Scientist: A lone tryptophan sits among the helix and loop residues of this site, on an AraC family transcriptional regulator from Oscillospiraceae.

The target sequence is: MDDEERWRAVRDCDPAWDGRFFYGVKTTGIYCRPSCRSRLPDRQNIRYFPSAKAAEEAGFRPCKRCRPDLAAYRPEEELARAAAGWLEEHLSQPDALRALPGALGVNGDHLRALFRRQWGETPAAFLTRRRVESACRALKEGDAPVLQISQAVGFASLSAFYAAFRRQVGLSPGQYRRKALSKERCL

The starting minibinder, 87 residues long, is: GSEEEEILKRVKRVMDKYRKGEPISDKELEEAARALIENRDKVKAYMKEQGYSSFAIKYAPSLLASAGVRPAALSDEILKELYEMRQ

Co-folded model of the target and the binder:
Amino acid sequence: MDDEERWRAVRDCDPAWDGRFFYGVKTTGIYCRPSCRSRLPDRQNIRYFPSAKAAEEAGFRPCKRCRPDLAAYRPEEELARAAAGWLEEHLSQPDALRALPGALGVNGDHLRALFRRQWGETPAAFLTRRRVESACRALKEGDAPVLQISQAVGFASLSAFYAAFRRQVGLSPGQYRRKALSKERCL
Amino acid sequence: GSEEEEILKRVKRVMDKYRKGEPISDKELEEAARALIENRDKVKAYMKEQGYSSFAIKYAPSLLASAGVRPAALSDEILKELYEMRQ
């Protein structure tokens, strides 16, 4: 990882790099994790460290806001994981996306931001992707009608299911099932 | 009594603000976090009566901790206690 990549991670407050490196602000003597939401320092005032220990040995103290010294404590990461887990548990519910913010106790905009930061996609995109993946498994493992599978994985309409499935898989559900059965017969 | 109820309300006010995306002062965040830490079971029961889901109540320590990330509104001791409540 080079300094351009580190700078982009810090500038963008990217939590994917938390625990992989730390940055110190020379003018304050404070070190932070990449996702720290404190005021972004000038790039020329930043020094990078491979570990919290290295930063402390260099005389930097931990930021009280992002707590890089508590590397295991990531409350926004925990909330994003909880949100994804909740969606996984509620795939079959057509209104799962609408219900998610209330269920977690987070407003929709904040949830979208922390979810996108953690997973790189919106909750809506994540949910659709997982529903189609679940449908793929159901199409291969049995002979249930496509309509029944679409409802079981949480789509409110068959047309929405076909569109999402084709966009993600490149085939219709029926084509996908036939192709999967063809491979099994060759084994 | 009414003193105990006021302590429990500190947590509700902050969780309501977090849910609505409203600003939370450092003082009210710290008071809510201490109330949750010191009155765990009573806060859980109170928030359930107030219509919060069991899921949101389970993650209340993480909600408070995430609100305290910027600025550094919560002490190291409080953040550690909130973290441990989720374990």
């Amino acid at each position: 990882m080079d300094d351009e990549e580190r700078w982009r991670a810090v500038r963008d407050c990217d939590p994917a790099w938390d625990g992989r490196f730390f940055y110190g602000v020379k003018t304050t003597g404070i070190y932070c994790r990449p996702s720290c939401r404190s005021r972004l320092p000038d790039r020329q005032n930043i020094r990078y460290f491979p570990s919290a220990k290295a930063a402390e040995e260099a005389g930097f103290r931990p930021c009280k806001r992002c707590r890089p010294d508590l590397a295991a404590y990531r409350p926004e990461e925990e909330l994003a994981r909880a949100a994804a887990g909740w969606l996984e548990e509620h795939l079959s519910q057509p209104d799962a996306l609408r219900a998610l913010p209330g269920a977690l106790g987070v407003n929709g905009d904040h949830l979208r931001a922390l979810f996108r930061r953690q997973w790189g996609e919106t909750p809506a995109a994540f949910l659709t992707r997982r529903r189609v993946e679940s449908a793929c498994r159901a199409l291969k493992e049995g002979d249930a009608p496509v309509l029944q599978i679409s409802q079981a994985v949480g789509f409110a309409s068959l047309s929405a299911f076909y569109a999402a499935f084709r966009r993600q898989v490149g085939l219709s559900p029926g084509q996908y099932r036939r192709k999967a059965l063809s491979k099994e017969r060759c084994l | 009594g009414s003193e105990e109820e006021e302590i429990l309300k500190r947590v509700k006010r902050v969780m309501d603000k977090y849910r609505k995306g409203e600003p939370i002062s450092d003082k009210e965040l710290e008071e809510a976090a201490r109330a949750l830490i010191e009155n765990r079971d009573k806060v859980k029961a109170y928030m359930k009566e107030q219509g919060y889901s069991s899921f949101a109540i389970k993650y209340a320590p993480s909600l408070l901790a995430s609100a305290g990330v910027r600025p550094a509104a919560l002490s190291d001791e409080i953040l550690k206690e909130l973290y441990e409540m989720r374990q």

How should I read the comparisons?

Colleague: Every structure and change in binding here is a computational prediction, not an observation. Each round mutates the working design, meaning the best binder so far. At the start, that tryptophan, target W86, lies against the binder's helix 4.

Scientist: We begin in that helix with A56L/L63V. Binder A56 touches target L104 and makes a backbone hydrogen bond to target A103, while binder L63 rests on target L79. What happens?

Colleague: The pair is expected to hurt, so the starting design stays. No reliable binding arrangement emerges. Leucine may crowd the close backbone approach, or valine may fall short of target L79.

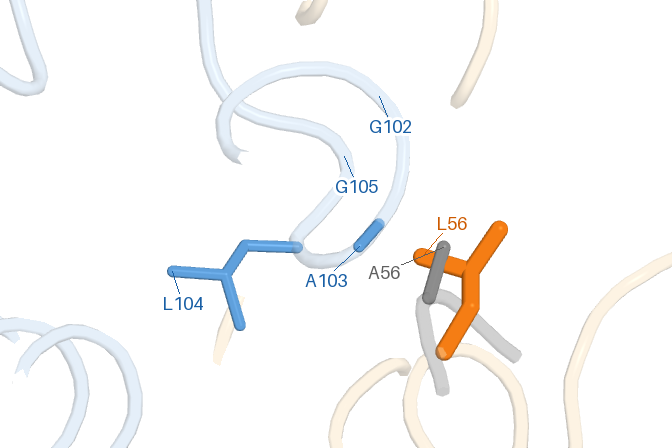
Binder mutation A56L, with the old side chain gray, the new one orange, and target G102, A103, L104 and G105 blue. Each close-up shows one of several predicted models, with close polar atoms joined by dashes; the text goes by what most predictions agree on, which may be fewer bonds.

Scientist: What about S62A? This helix 4 serine hydrogen-bonds to target E78 and touches target L79.

Colleague: That is expected to help, and it enters the working design. Alanine gives up the hydrogen bond but nestles against both residues, which suggests that a small nonpolar group suits this spot better than a hydroxyl.

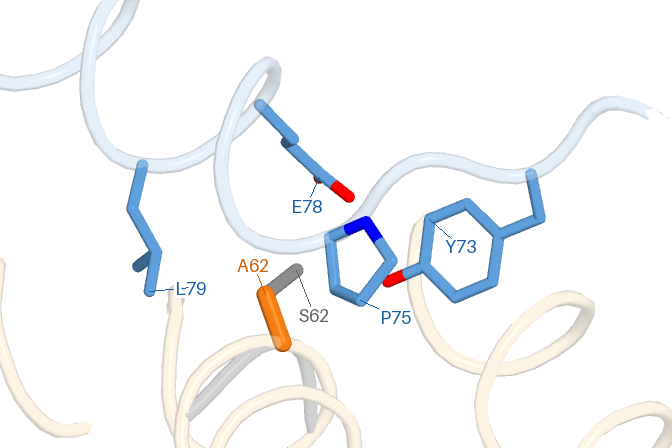
S62A near target Y73, P75, E78 and L79, with the old binder laid onto the new pose.

Scientist: Next is Y18L/Y83E. Binder Y18, in helix 1, touches target V106 and hydrogen-bonds to target H110. Binder Y83, in helix 5, lies against target L70 and Y73.

Colleague: Together they are expected to help, and both carry forward. Binder L18 loses the tyrosine's contacts but takes over a backbone hydrogen bond to target N107 from binder R19. Binder E83 still touches target Y73. Binder L63, V69 and R70 gain contacts with target V106, P75 and E76, respectively. Removing two bulky rings may let the binder settle better, though neither mutation can be credited alone.

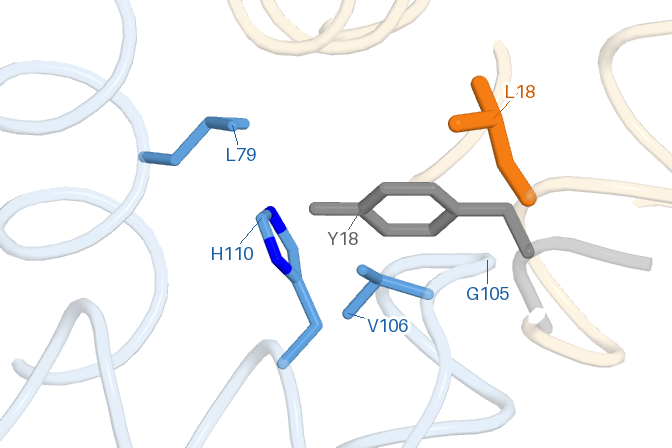
Y18L beside target L79, G105, V106 and H110.

Scientist: How does A62K fare, where the alanine now touches target E78 and L79?

Colleague: It is expected to hurt badly, and alanine stays. The binder can no longer be placed with confidence. Lysine could in principle pair with target E78, but there is probably too little room for it.

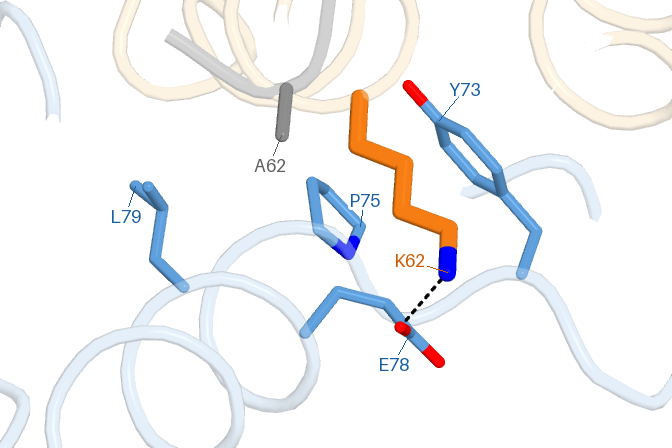
A62K with target Y73, P75, E78 and L79.

Scientist: Consider Y59T/R86E. Binder Y59, in helix 4, covers target E78 and A82. Binder R86, in helix 5, touches target Y73 and forms a salt bridge with target E78.

Colleague: This round is expected to hurt a great deal, so neither is kept. The new contacts are uncertain. Threonine likely loses the ring's broad packing, and glutamate would face a like charge at target E78. Either could be responsible.

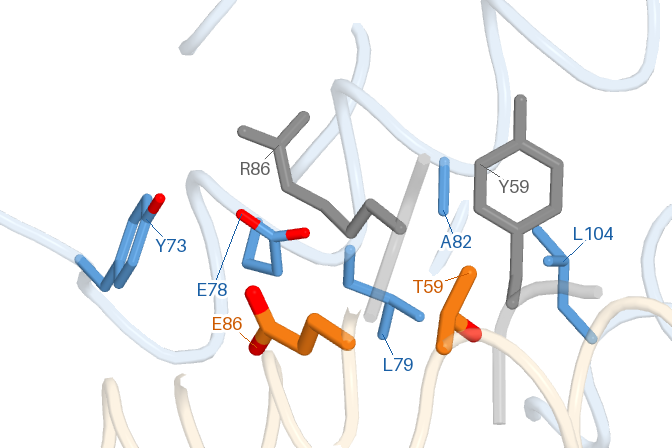
Y59T/R86E near target Y73, E78, L79, A82 and L104.

Scientist: And R19F/F55Y? Binder R19, in helix 1, touches target G105, and binder F55, in helix 4, sits against target A82, W86 and L104.

Colleague: The combination is expected to hurt severely and is set aside. Without a dependable model of the complex, I cannot separate losing a charged, flexible arginine from adding a hydroxyl to the ring.

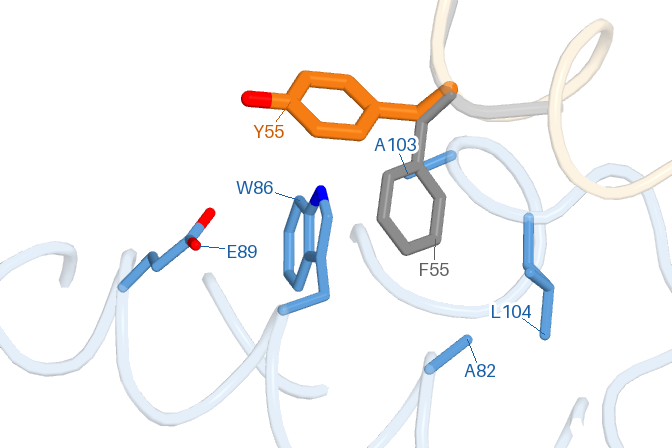
F55Y laid onto the earlier design's pose, with target A82, W86, E89, A103 and L104.

Scientist: In helix 5 we have L79R/E83D. Binder L79 only grazes target Y73, while binder E83 rests against it.

Colleague: These are expected to hurt, leaving the working design unchanged. The arginine brushes target Y73 and P75, and the aspartate still meets target Y73. Elsewhere, binder A62, V69 and R70 lose their packing with target E78, P75 and E76, respectively, so the cost may lie in a looser fit overall.

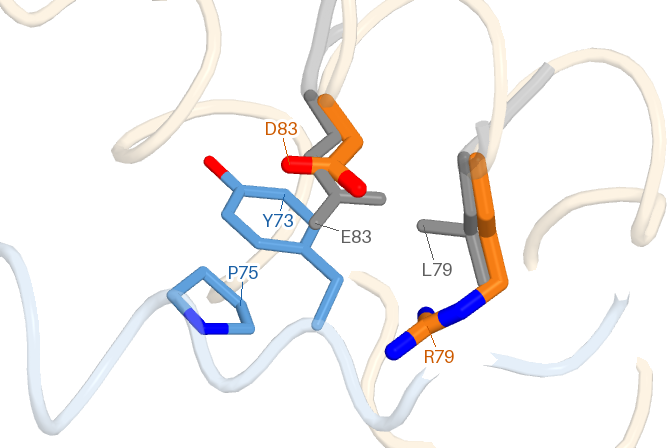
L79R/E83D near target Y73 and P75, with the old binder laid onto the new pose.

Scientist: What does A56D do? That alanine still touches target L104, with its backbone bonded to target A103.

Colleague: Aspartate is expected to hurt greatly and is dropped. No trustworthy pose results. Where two backbones come this close, a carboxylate would probably be both cramped and cut off from water.

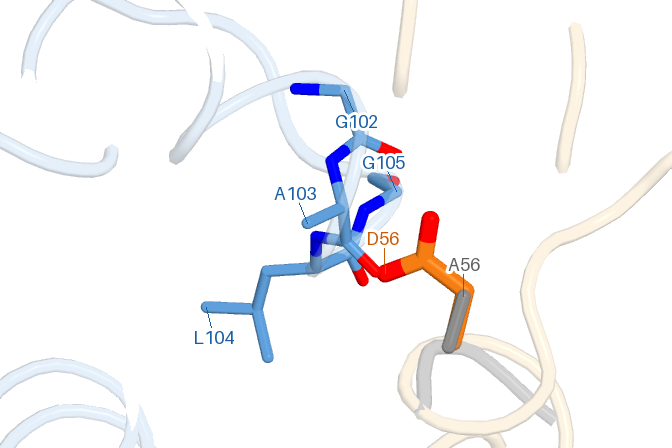
A56D laid onto the earlier design's pose, beside target G102, A103, L104 and G105.

Scientist: Then comes L63M/E83R. Binder L63 contacts target L79 and V106, and binder E83 contacts target Y73.

Colleague: The pair is expected to hurt a lot, so both old residues remain. Yet the new side chains keep the same partners, and binder R19 even regains its backbone bond to target N107. The contacts don't explain this result.

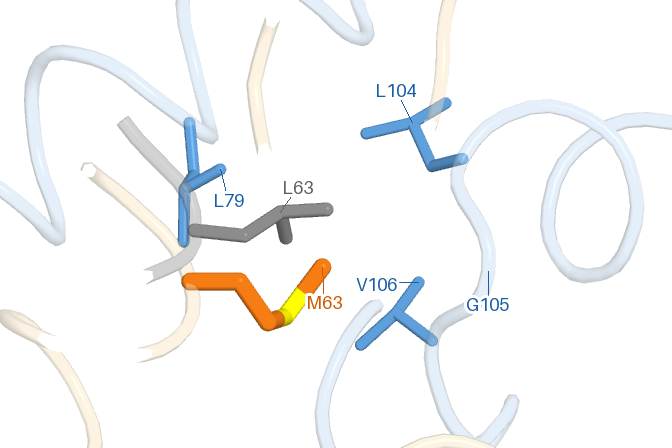
L63M among target L79, L104, G105 and V106.

Scientist: How about L18D/L63E? Binder L18 bonds through its backbone to target N107, and binder L63 again lies on target L79 and V106.

Colleague: That is expected to hurt heavily, and both leucines stay. The pose is unresolved. A charge against those two nonpolar target residues is a plausible cause, although the aspartate may contribute too.

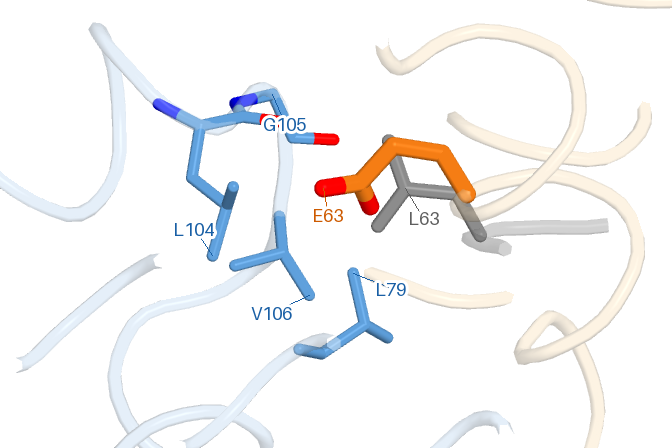
L63E laid onto the earlier design's pose, near target L79, L104, G105 and V106.

Scientist: Now take F55Y/R70M. Binder F55 touches target A82, W86 and L104. Binder R70, in a loop, forms a salt bridge with target E76 but also sits near the like charge of target R117.

Colleague: This pairing is expected to help greatly, and both join the working design. Tyrosine keeps the ring's contacts and adds a hydrogen bond to target E89, while methionine only skims target K64 and Y73. The binder shifts: its V69 reaches target R65, and its S75 and the backbone of its A72 hydrogen-bond to target R67. Binder A62, A65 and V69 let go of target E78, Y73 and P75, respectively.

The new bonds and the relief of charge repulsion may both matter. Since F55Y also appears in R19F/F55Y, R19F becomes the likelier culprit there, though no round tests the tyrosine alone.

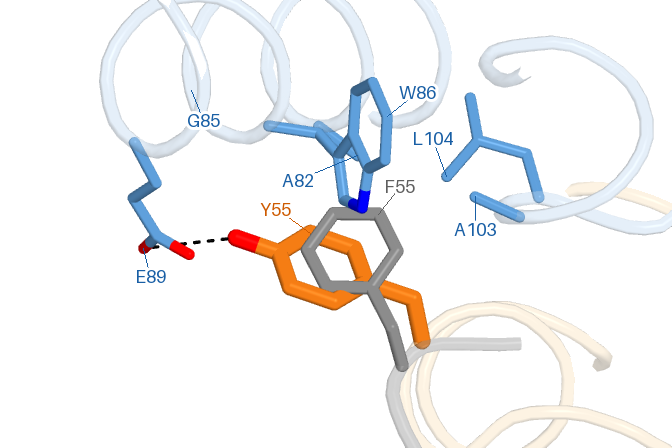
F55Y with target A82, G85, W86, E89, A103 and L104.

Scientist: What follows from Y59N? This tyrosine now leans on target A82.

Colleague: It is expected to hurt sharply, so tyrosine is retained. The model finds no convincing placement. Asparagine, like the earlier threonine, is small and polar, suggesting that the ring's bulk supports the interface or the binder's own fold.

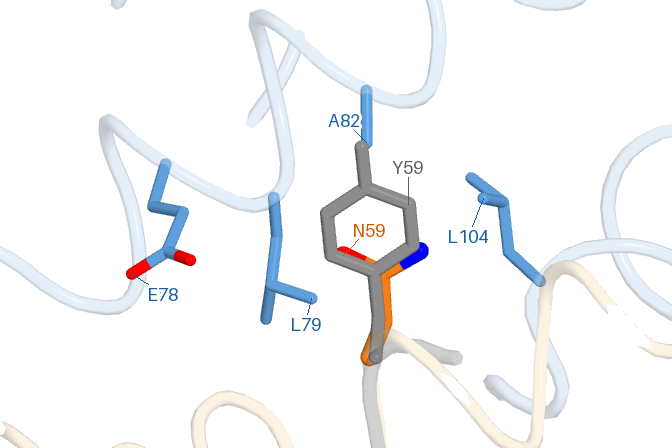
Y59N near target E78, L79, A82 and L104.

Scientist: And A65R/M85F? Binder A65, in helix 4, touches target P75, while binder M85, in helix 5, hardly reaches target E78.

Colleague: Together they are expected to hurt badly, and neither carries forward. There is no firm pose to inspect. Arginine may not fit against the proline, but I cannot rule out an effect of the phenylalanine.

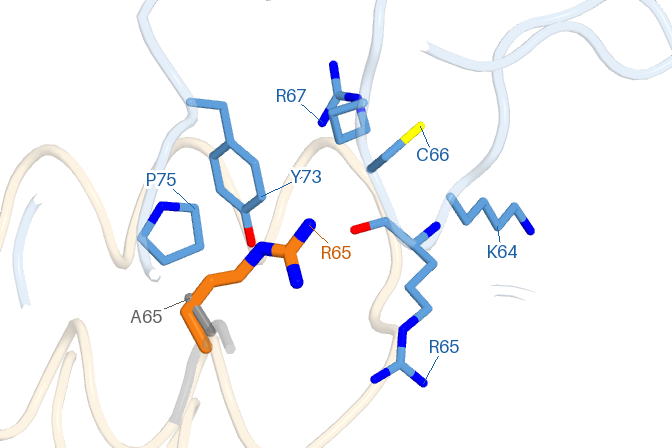
A65R laid onto the earlier design's pose, with target K64, R65, R67, Y73 and P75.

Scientist: Next is L82D, in helix 5. The leucine lies against target Y73, P75 and E78.

Colleague: By itself, it is expected to hurt a great deal, so leucine stays. Aspartate makes no lasting target contact, and target R67 loses its hydrogen bond to binder A72 and its salt bridge to binder D76. Binder Y59, A65 and M70 pick up contacts, apparently without compensating. A short acid probably cannot replace the nonpolar packing, especially beside target E78.

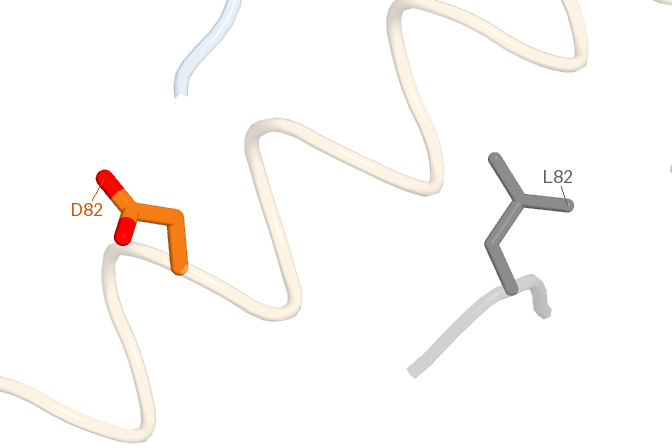
L82D with the old binder laid onto the new pose and no target residue close enough to draw.

Scientist: What of V69Q/L79Y? Binder V69, in a loop, touches target K64 and R65. Binder L79 now contacts target L70, A72 and Y73.

Colleague: This round is expected to hurt severely and is not adopted. Glutamine merely grazes target L70, and tyrosine keeps only target Y73. Target R67 loses its bonds to binder A72, S75 and D76. The larger side chains may push the binder away from this target loop.

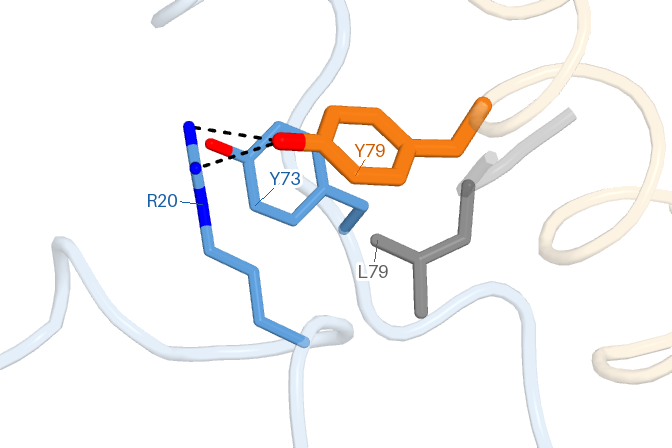
L79Y near target R20 and Y73, with the old binder laid onto the new pose.

Scientist: Which design ranks highest overall?

Colleague: The one carrying Y18L/F55Y/S62A/R70M/Y83E. It is predicted to bind far better than the start, with a confidently modelled interface.

Its sequence is: GSEEEEILKRVKRVMDKLRKGEPISDKELEEAARALIENRDKVKAYMKEQGYSSYAIKYAPALLASAGVMPAALSDEILKELEEMRQ

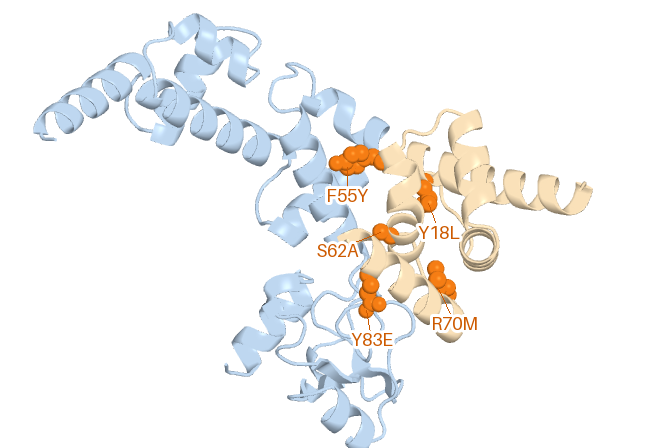
The final complex, with the target pale blue, the binder pale orange, and side chains that differ from the start as orange spheres.

Scientist: So what does this target want from a binder?

Colleague: Along binder helix 4, the predictions favor a tyrosine at 55 that meets target W86 and E89, another at 59 over target A82, and leucine at 63 against target L79 and V106. They favor alanine at the close approaches, 56, 62 and probably 65.

In binder helix 5, they favor leucines at 79 and 82 around target Y73, S75 and D76 to engage target R67, and arginine at 86 opposite target E78. Binder L18, Y55, M70 and E83 belong to the best combination, but their support comes only from paired mutations, as does that for binder positions 63, 65, 79 and 86.

The predictions argue against long or charged side chains at the close approaches, acids in place of packed leucines, and small polar replacements for the binder's ring at 59.